# Mutating an antibody Fv against a Chlorobium thioesterase

Target thioesterase: MSTEGTRFAISMEVRPEDIDLMGHVNNIVYLRWVQEAAVAHWNTLAPSEERETIVWVVRRHEIDYKRPAFSGDPLKAETWIGNATRFAFDRHTAIINVSSSRILALSRTVWCPIDRKTGRPADVSPAVRDLFSIPA

Starting Fv: VH: EVQLVQSGAEVKKPGSSVKVSCKASGYTFTNYYMNWVRQAPGQGLEWMGEIYPGVGIIFYAQKFQGRVTITADKSTSTAYMELSSLRSEDTAVYYCAREPFDYYGKDALDYWGQGTTVTVSS VL: DIQMTQSPSSLSASVGDRVTITCRISENIYSYFAWYQQKPGKAPKLLIYAADNLEDGVPSRFSGSGSGTDFTLTISSLQPEDFATYYCQHTYKAPLTFGQGTKLEIK

Structure prediction before any mutation:
């Protein structure tokens, strides 16, 4: 049985400024999509109280590029929480070309919850962890 | 040295299931696709599906959807393919094959297991 | 599904001959394309990846060319160990289909 959280998805649109001089999506744009998926996932599921009290910071991005993306490609980002500790949450994201069914990039991002007022690591309650299907 | 070692030959009756294993060594198992390909006697190669064990993303060929289950055990670096509701036309050699996930887009099956013969007969 | 048609389906040739095998694809797959060699009783072996890149350890007499929908495998001077069946494959999108094979026999 997988210990991974429930998967959440967003669709992405390639912007003209996202295309580099070689005619495909700049590698940095993939990280923007990874962050957008994480933010959307949090804003969709987290209660307003937690959204106001917790600020998420990235400690580490790991990303593997498999295939280029081009203007007009139908893309989605699938994201989920994997292993988590008290103050470190592994978020996995797959950037997928919907028309070809192939993965374009895979990422692991370590997110750390910070209390907005104190700037110190914050606890994520068991109730919120359950909403993201994160094992206790 | 990259090696893919598959489980031994199987003789099965129609309607049963077979589960073939593929143990990987010599590389980081979670960083590569693992593919399953079969070859019926005197026939060509037929792609069945693939898994990316690092994140558990799986794709099945439509022909096998509903009958094939592809899994991986990261702790033992072993991939599995289970085919259910076996028929005589499922008699074939079943291969596992690694697909690099690299920056330059190799996108090919660079190492293959030795093959597992599955014979379906009454 | 992307259809892949190999030509010829079989071929007889002599040691030292130049041999060409083609694979025609039903849609543009860019360079997501590979060639494999298979000897009787053995697993296939990768020869060419990304249409024209020689896999490590493969003799330089093998070469690949093409892009899009037409791809070619060439053996510049056939050796006795080259008698085998050859398969093309695309890896553009699932299912990752193979050509039907070309059996190369010694004359």
């Amino acid at each position: 049985m997988s210990t991974e959280g429930t998967r959440f998805a967003i669709s992405m649109e390639v912007r003209p400024e996202d295309i580099d001089l070689m005619g495909h999506v700049n590698n940095i744009v993939y990280l923007r999509w990874v962050q957008e998926a994480a933010v959307a996932h949090w804003n969709t599921l987290a209660p307003s109280e937690e959204r106001e009290t917790i600020v998420w910071v990235v400690r580490r991005h790991e990303i593997d590029y498999k295939r280029p993306a081009f203007s007009g490609d139908p893309l989605k980002a699938e994201t989920w929480i994997g292993n988590a500790t008290r103050f470190a949450f592994d978020r996995h994201t797959a950037i997928i070309n919907v028309s070809s069914s192939r993965i374009l990039a895979l990422s692991r991002t370590v997110w750390c919850p910070i209390d907005r007022k104190t700037g110190r690591p914050a606890d994520v309650s068991p109730a919120v962890r359950d909403l993201f299907s994160i094992p206790a | 040295e990259v090696q893919l070692v598959q489980s031994g030959a199987e003789v099965k009756k129609p309607g049963s299931s077979v589960k073939v294993s593929c143990k990987a060594s010599g590389y980081t198992f979670t960083n590569y696709y693992m593919n399953w390909v079969r070859q019926a006697p005197g026939q060509g190669l037929e792609w069945m599906g693939e898994i990316y064990p690092g994140v558990g993303i799986i794709f099945y060929a439509q022909k096998f959807q509903g009958r094939v289950t592809i899994t991986a055990d990261k702790s033992t670096s072993t991939a599995y393919m289970e085919l259910s509701s076996l028929r005589s036309e499922d008699t074939a050699v079943y291969y596992c094959a690694r697909e690099p996930f690299d920056y330059y887009g190799k996108d090919a099956l660079d190492y293959w297991g030795q093959g597992t013969t599955v014979t379906v007969s009454s | 599904d992307i259809q892949m048609t190999q030509s010829p389906s079989s071929l007889s040739a002599s040691v030292g001959d130049r041999v060409t095998i083609t694979c025609r694809i039903s849609e543009n797959i860019y360079s997501y394309f590979a060639w494999y060699q298979q000897k009787p009783g053995k697993a296939p072996k990768l020869l060419i990846y990304a249409a024209d890149n020689l896999e490590d350890g493969v003799p330089s007499r093998f070469s690949g060319s093409g892009s899009g929908t037409d791809f070619t495998l060439t053996i510049s001077s056939l050796q006795p160990e080259d008698f085998a069946t050859y398969y093309c494959q695309h890896t553009y999108k699932a299912p990752l289909t193979f050509g039907q094979g070309t059996k190369l026999e010694i004359k």

The site spans target strand residues, including Y65, W80, R102, I103 and L106, and loop residues, including R7, K66 and R67. It thus combines positive charges with a hydrophobic patch.

Antibody residues carry the prefix H: (heavy) or L: (light), and target residues carry none. Numbering runs sequentially along each chain. All structures and outcomes are computed, and none has been confirmed by experiment. Each candidate is built on and compared with the current lead, initially the starting Fv.

## Candidate 1: L:L96E

Taken alone, L:L96E is predicted to bind less tightly than the current lead. The CDR-L3 leucine rests against target R102. Glutamate could in principle pair with that arginine, but the candidate cannot be placed reliably, so any preference for nonpolar contact is an inference. Leucine stays.

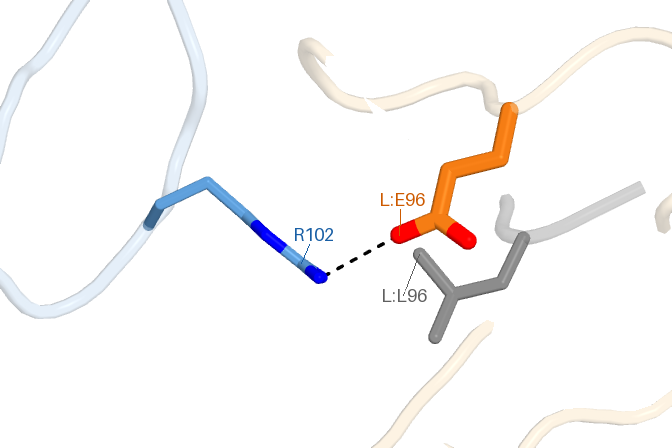
L:L96E beside target R102, with the old side chain gray, the new one orange and the target blue. Dashes in these pictures mark polar contacts in a single prediction; the text goes by what most predictions agree on, which may be fewer bonds.

## Candidate 2: H:V55E/H:I58A

What H:V55E/H:I58A produces is much weaker predicted binding, and it is dropped. In CDR-H2, H:V55 touches target W80 and L106 and hydrogen-bonds to R7 through its backbone, while H:I58 has no stable contact. No dependable complex emerges. Charge on a hydrophobic patch is a plausible cause, though neither mutation is isolated.

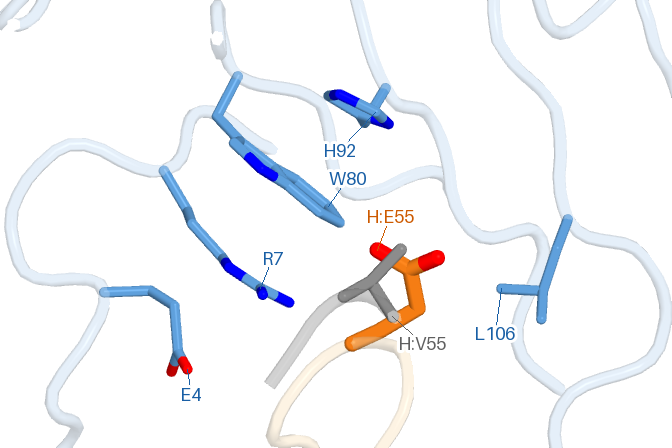
H:V55E with target R7, W80 and L106.

## Candidate 3: H:F101P

The predicted binding outlook for H:F101P is neutral, so the lead stands. In CDR-H3, phenylalanine lies against target K66 and L106, whereas proline only grazes K66, R67 and I103. The antibody shifts: H:Y33 gains R102 contact and hydrogen bonds to the S101 and I103 backbones, but H:Y52 and H:V55 leave L106, and H:P100 loses its bond to K66. These changes may cancel.

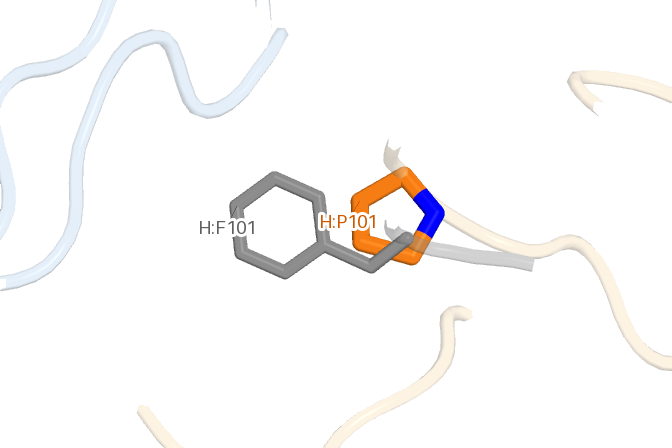
H:F101P, with the previous antibody overlaid on the new pose.

## Candidate 4: H:Y103F/H:D107N

Taken as a pair, H:Y103F/H:D107N is expected to bind far less tightly, and is discarded. In CDR-H3, H:Y103 merely brushes target Y65, while H:D107 forms salt bridges with K66 and R67. Losing that negative charge seems the likelier cause, but the mutations come together and the new geometry is uncertain.

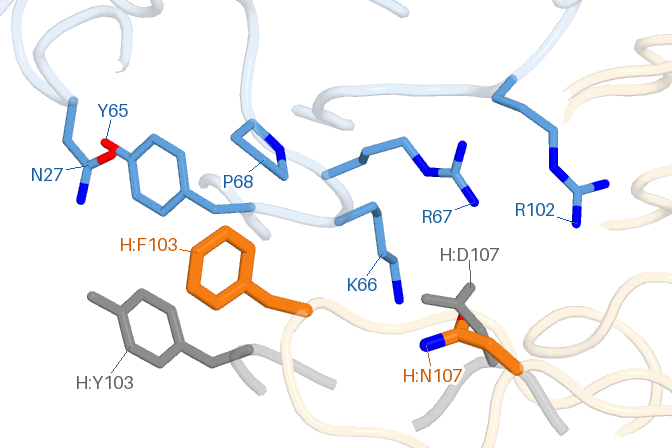
H:Y103F/H:D107N with target Y65, K66, R67 and P68.

## Candidate 5: L:Y32R

What L:Y32R yields is a large loss of predicted affinity. The CDR-L1 tyrosine leans on target R67, so the mutation would bring two positive charges together. Repulsion is a reasonable inference, with no trustworthy structure to check it against. Tyrosine stays.

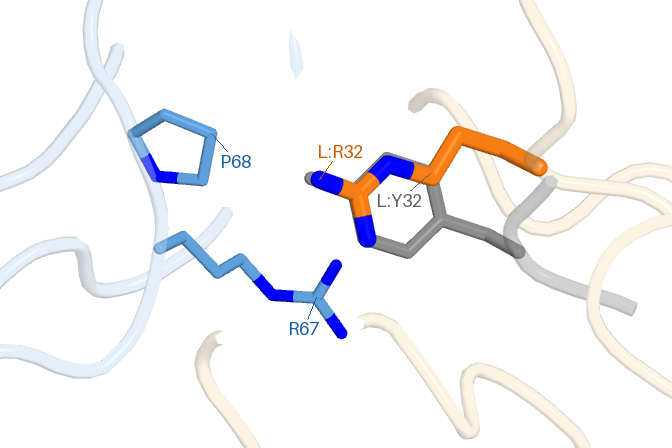
L:Y32R near target R67 and P68.

## Candidate 6: H:F101H

For H:F101H, the computed binding outlook is positive, and it becomes the current lead. Histidine keeps phenylalanine's contact with target K66, trades L106 for R67, R102 and I103, and hydrogen-bonds to the I103 backbone. H:Y33 also bonds to that backbone and reaches R102, and H:Y52 meets I103, although H:P100 loses its bond to K66. A ring that both packs and hydrogen-bonds appears to suit this spot better than phenylalanine or proline.

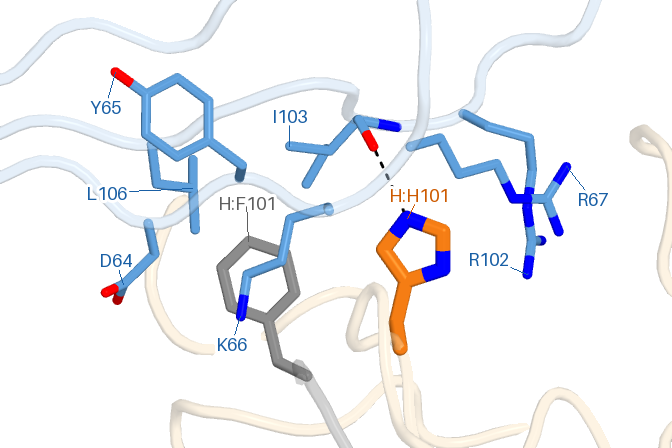
H:F101H among target K66, R67, R102, I103 and L106.

## Candidate 7: H:G56N/H:Y103L

Taken together, H:G56N/H:Y103L is predicted to tighten binding, and both mutations join the lead. H:N56 skims target R7, where glycine had no lasting contact. By now, H:Y103 touches K66, R67 and P68 and bonds backbone to backbone with K66. Leucine exchanges P68 for Y65 and extends the backbone pairing to Y65, while H:D102 gains a salt bridge with K66. A better-seated CDR-H3 may explain the gain, but neither mutation can be credited alone.

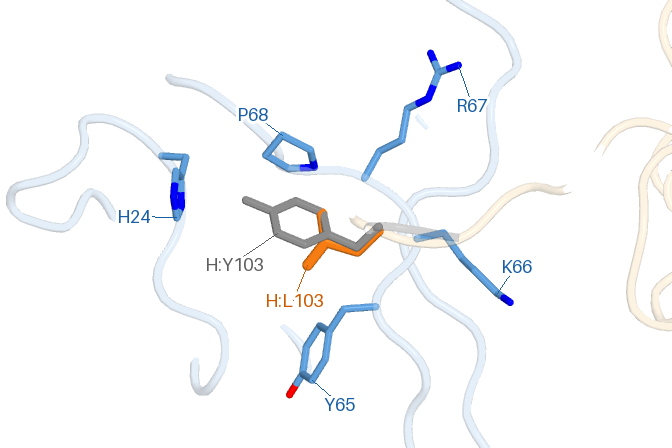
H:Y103L with target Y65, K66, R67 and P68.

## Candidate 8: L:T91S

What L:T91S gives is essentially unaltered predicted binding, so threonine stays. Both residues hydrogen-bond to target R67 through the CDR-L3 backbone, which probably makes threonine's methyl group dispensable. H:H101 loses its R102 contact at no evident cost.

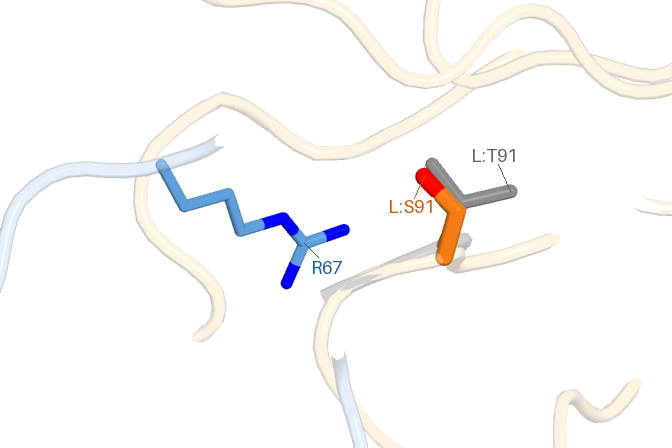
L:T91S beside target R67.

## Candidate 9: H:Y52F/H:D102E

The modelled binding outlook for H:Y52F/H:D102E is neutral, and neither mutation is kept. Phenylalanine preserves tyrosine's packing against target I103 and L106, suggesting that the ring suffices there. The longer H:E102 gives up aspartate's salt bridge and scarcely reaches K66. The contacts do not explain why that loss is tolerated.

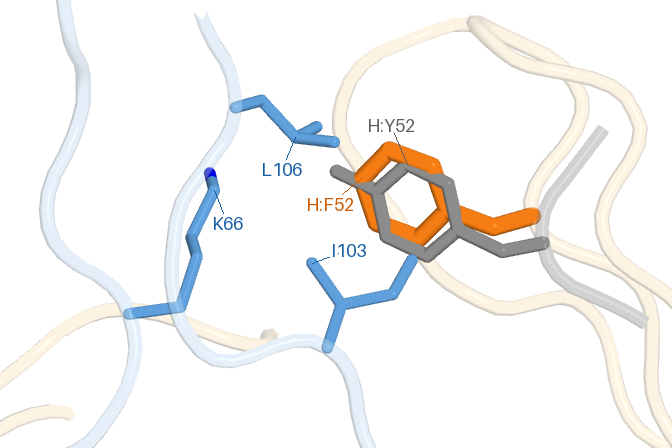
H:Y52F with target K66, I103 and L106.

## Candidate 10: H:V55I/L:Y32D

Taken jointly, H:V55I/L:Y32D is expected to weaken binding greatly, and the lead is unchanged. Isoleucine adds bulk where valine meets target W80 and L106, while aspartate removes the ring lying against R67. No reliable arrangement is found, so crowding, lost packing or both could be responsible. Offering R67 an opposite charge does not rescue this pair.

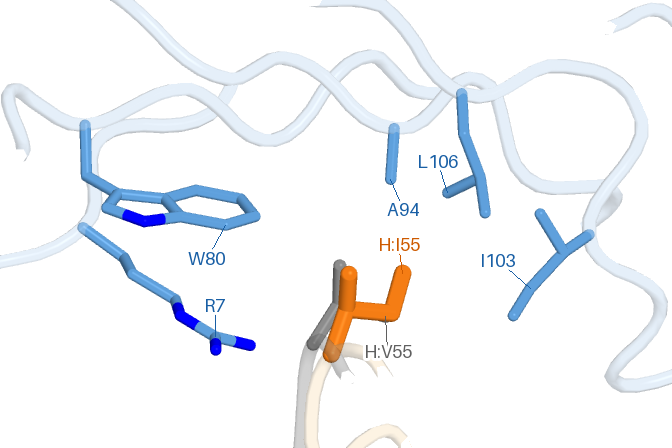
H:V55I with target R7, W80, I103 and L106.

## Candidate 11: L:Y92H

What L:Y92H produces is tighter predicted binding, and it is carried forward. Tyrosine and histidine make the same hydrogen bond from the CDR-L3 backbone to target R67, so the contacts leave the improvement unexplained.

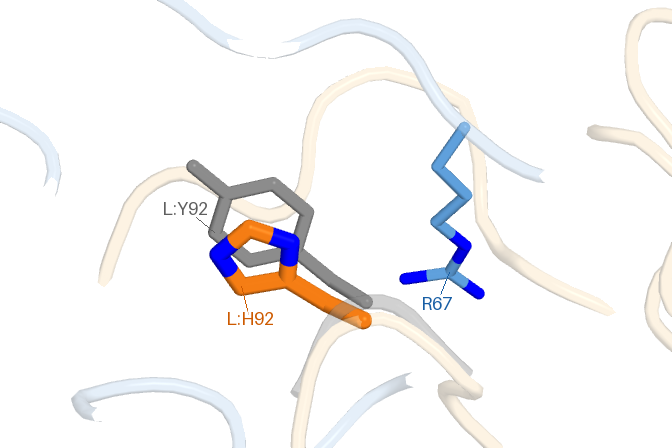
L:Y92H beside target R67.

## Candidate 12: H:Y52L/L:Y32I

For H:Y52L/L:Y32I, the predicted binding outlook is strongly negative, so both tyrosines stay. In the current lead, H:Y52 hydrogen-bonds to target K66 and contacts I103 and L106; leucine retains only I103. L:I32 hardly reaches R67, which tyrosine covered. H:H101 also loses R67, R102 and its bond to the I103 backbone. Aliphatic side chains seem poor substitutes for these rings, though their separate costs are unknown.

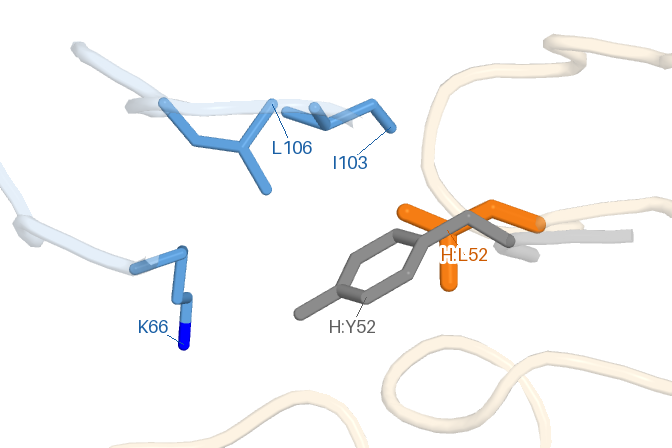
H:Y52L with target K66, I103 and L106.

## Candidate 13: H:E99I

Taken alone, H:E99I is modelled to bind less tightly, and is set aside. The CDR-H3 glutamate forms a salt bridge with target R102, whereas isoleucine finds no steady partner. H:Y33 also loses its packing with I103, H:Y52 its bond to K66, and L:L96 its contact with R102. The charge pair may therefore help position other parts of the interface.

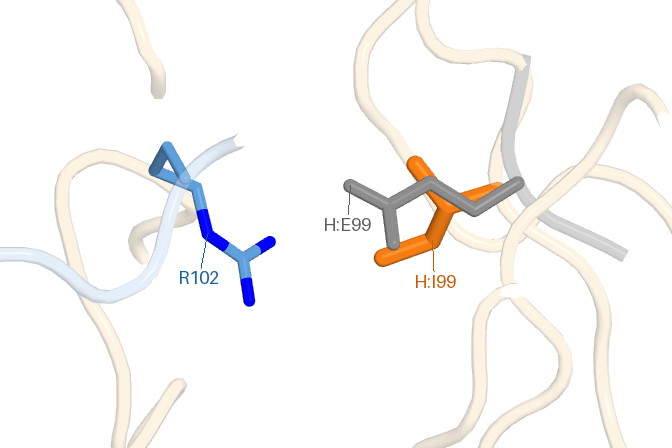
H:E99I beside target R102.

## Candidate 14: H:Y52E

What H:Y52E brings is weaker predicted binding, so tyrosine remains. Glutamate keeps contact with target I103 but loses L106 and, despite its charge, K66. H:H101 loses its backbone bond to K66 and its packing with R67 and R102. Alongside the phenylalanine and leucine candidates, this suggests a preference for an aromatic ring.

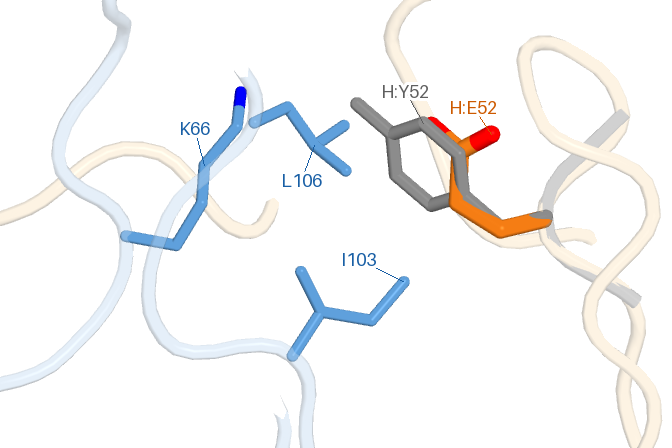
H:Y52E with target K66, I103 and L106.

## The resulting design and what the target favors

The best design carries H:G56N/H:F101H/H:Y103L/L:Y92H. It is predicted to bind far better than the starting Fv, with a confidently modelled interface.

Final Fv: VH: EVQLVQSGAEVKKPGSSVKVSCKASGYTFTNYYMNWVRQAPGQGLEWMGEIYPGVNIIFYAQKFQGRVTITADKSTSTAYMELSSLRSEDTAVYYCAREPHDLYGKDALDYWGQGTTVTVSS VL: DIQMTQSPSSLSASVGDRVTITCRISENIYSYFAWYQQKPGKAPKLLIYAADNLEDGVPSRFSGSGSGTDFTLTISSLQPEDFATYYCQHTHKAPLTFGQGTKLEIK

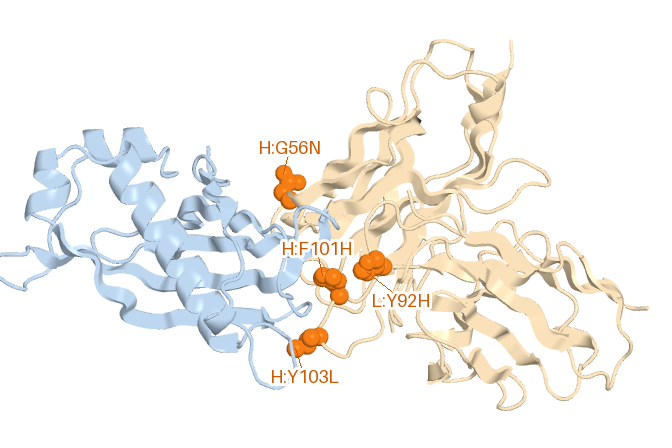
The whole final complex, with the target pale blue, the antibody pale orange and the mutated side chains as orange spheres.

The predictions favor keeping the acids that meet the target's basic residues: H:E50 (never varied) and H:E99 at R102, and H:D107 at R67. They favor aromatic rings at L:Y32, against R67, and at H:Y52, over I103 and L106, with the small, nonpolar H:V55 beside W80. In CDR-H3, they prefer a hydrogen-bonding ring at H:H101 and, tested only alongside H:N56, H:L103 lying along Y65 and K66. L:H92 is also preferred, for unclear reasons.

They argue against removing the H:E99 or H:D107 charges, replacing the H:Y52 or L:Y32 rings with nonaromatic side chains, and putting charge at packing positions. Although the site is rich in positive charge, every candidate that introduces an acid at an uncharged position is predicted to bind more weakly.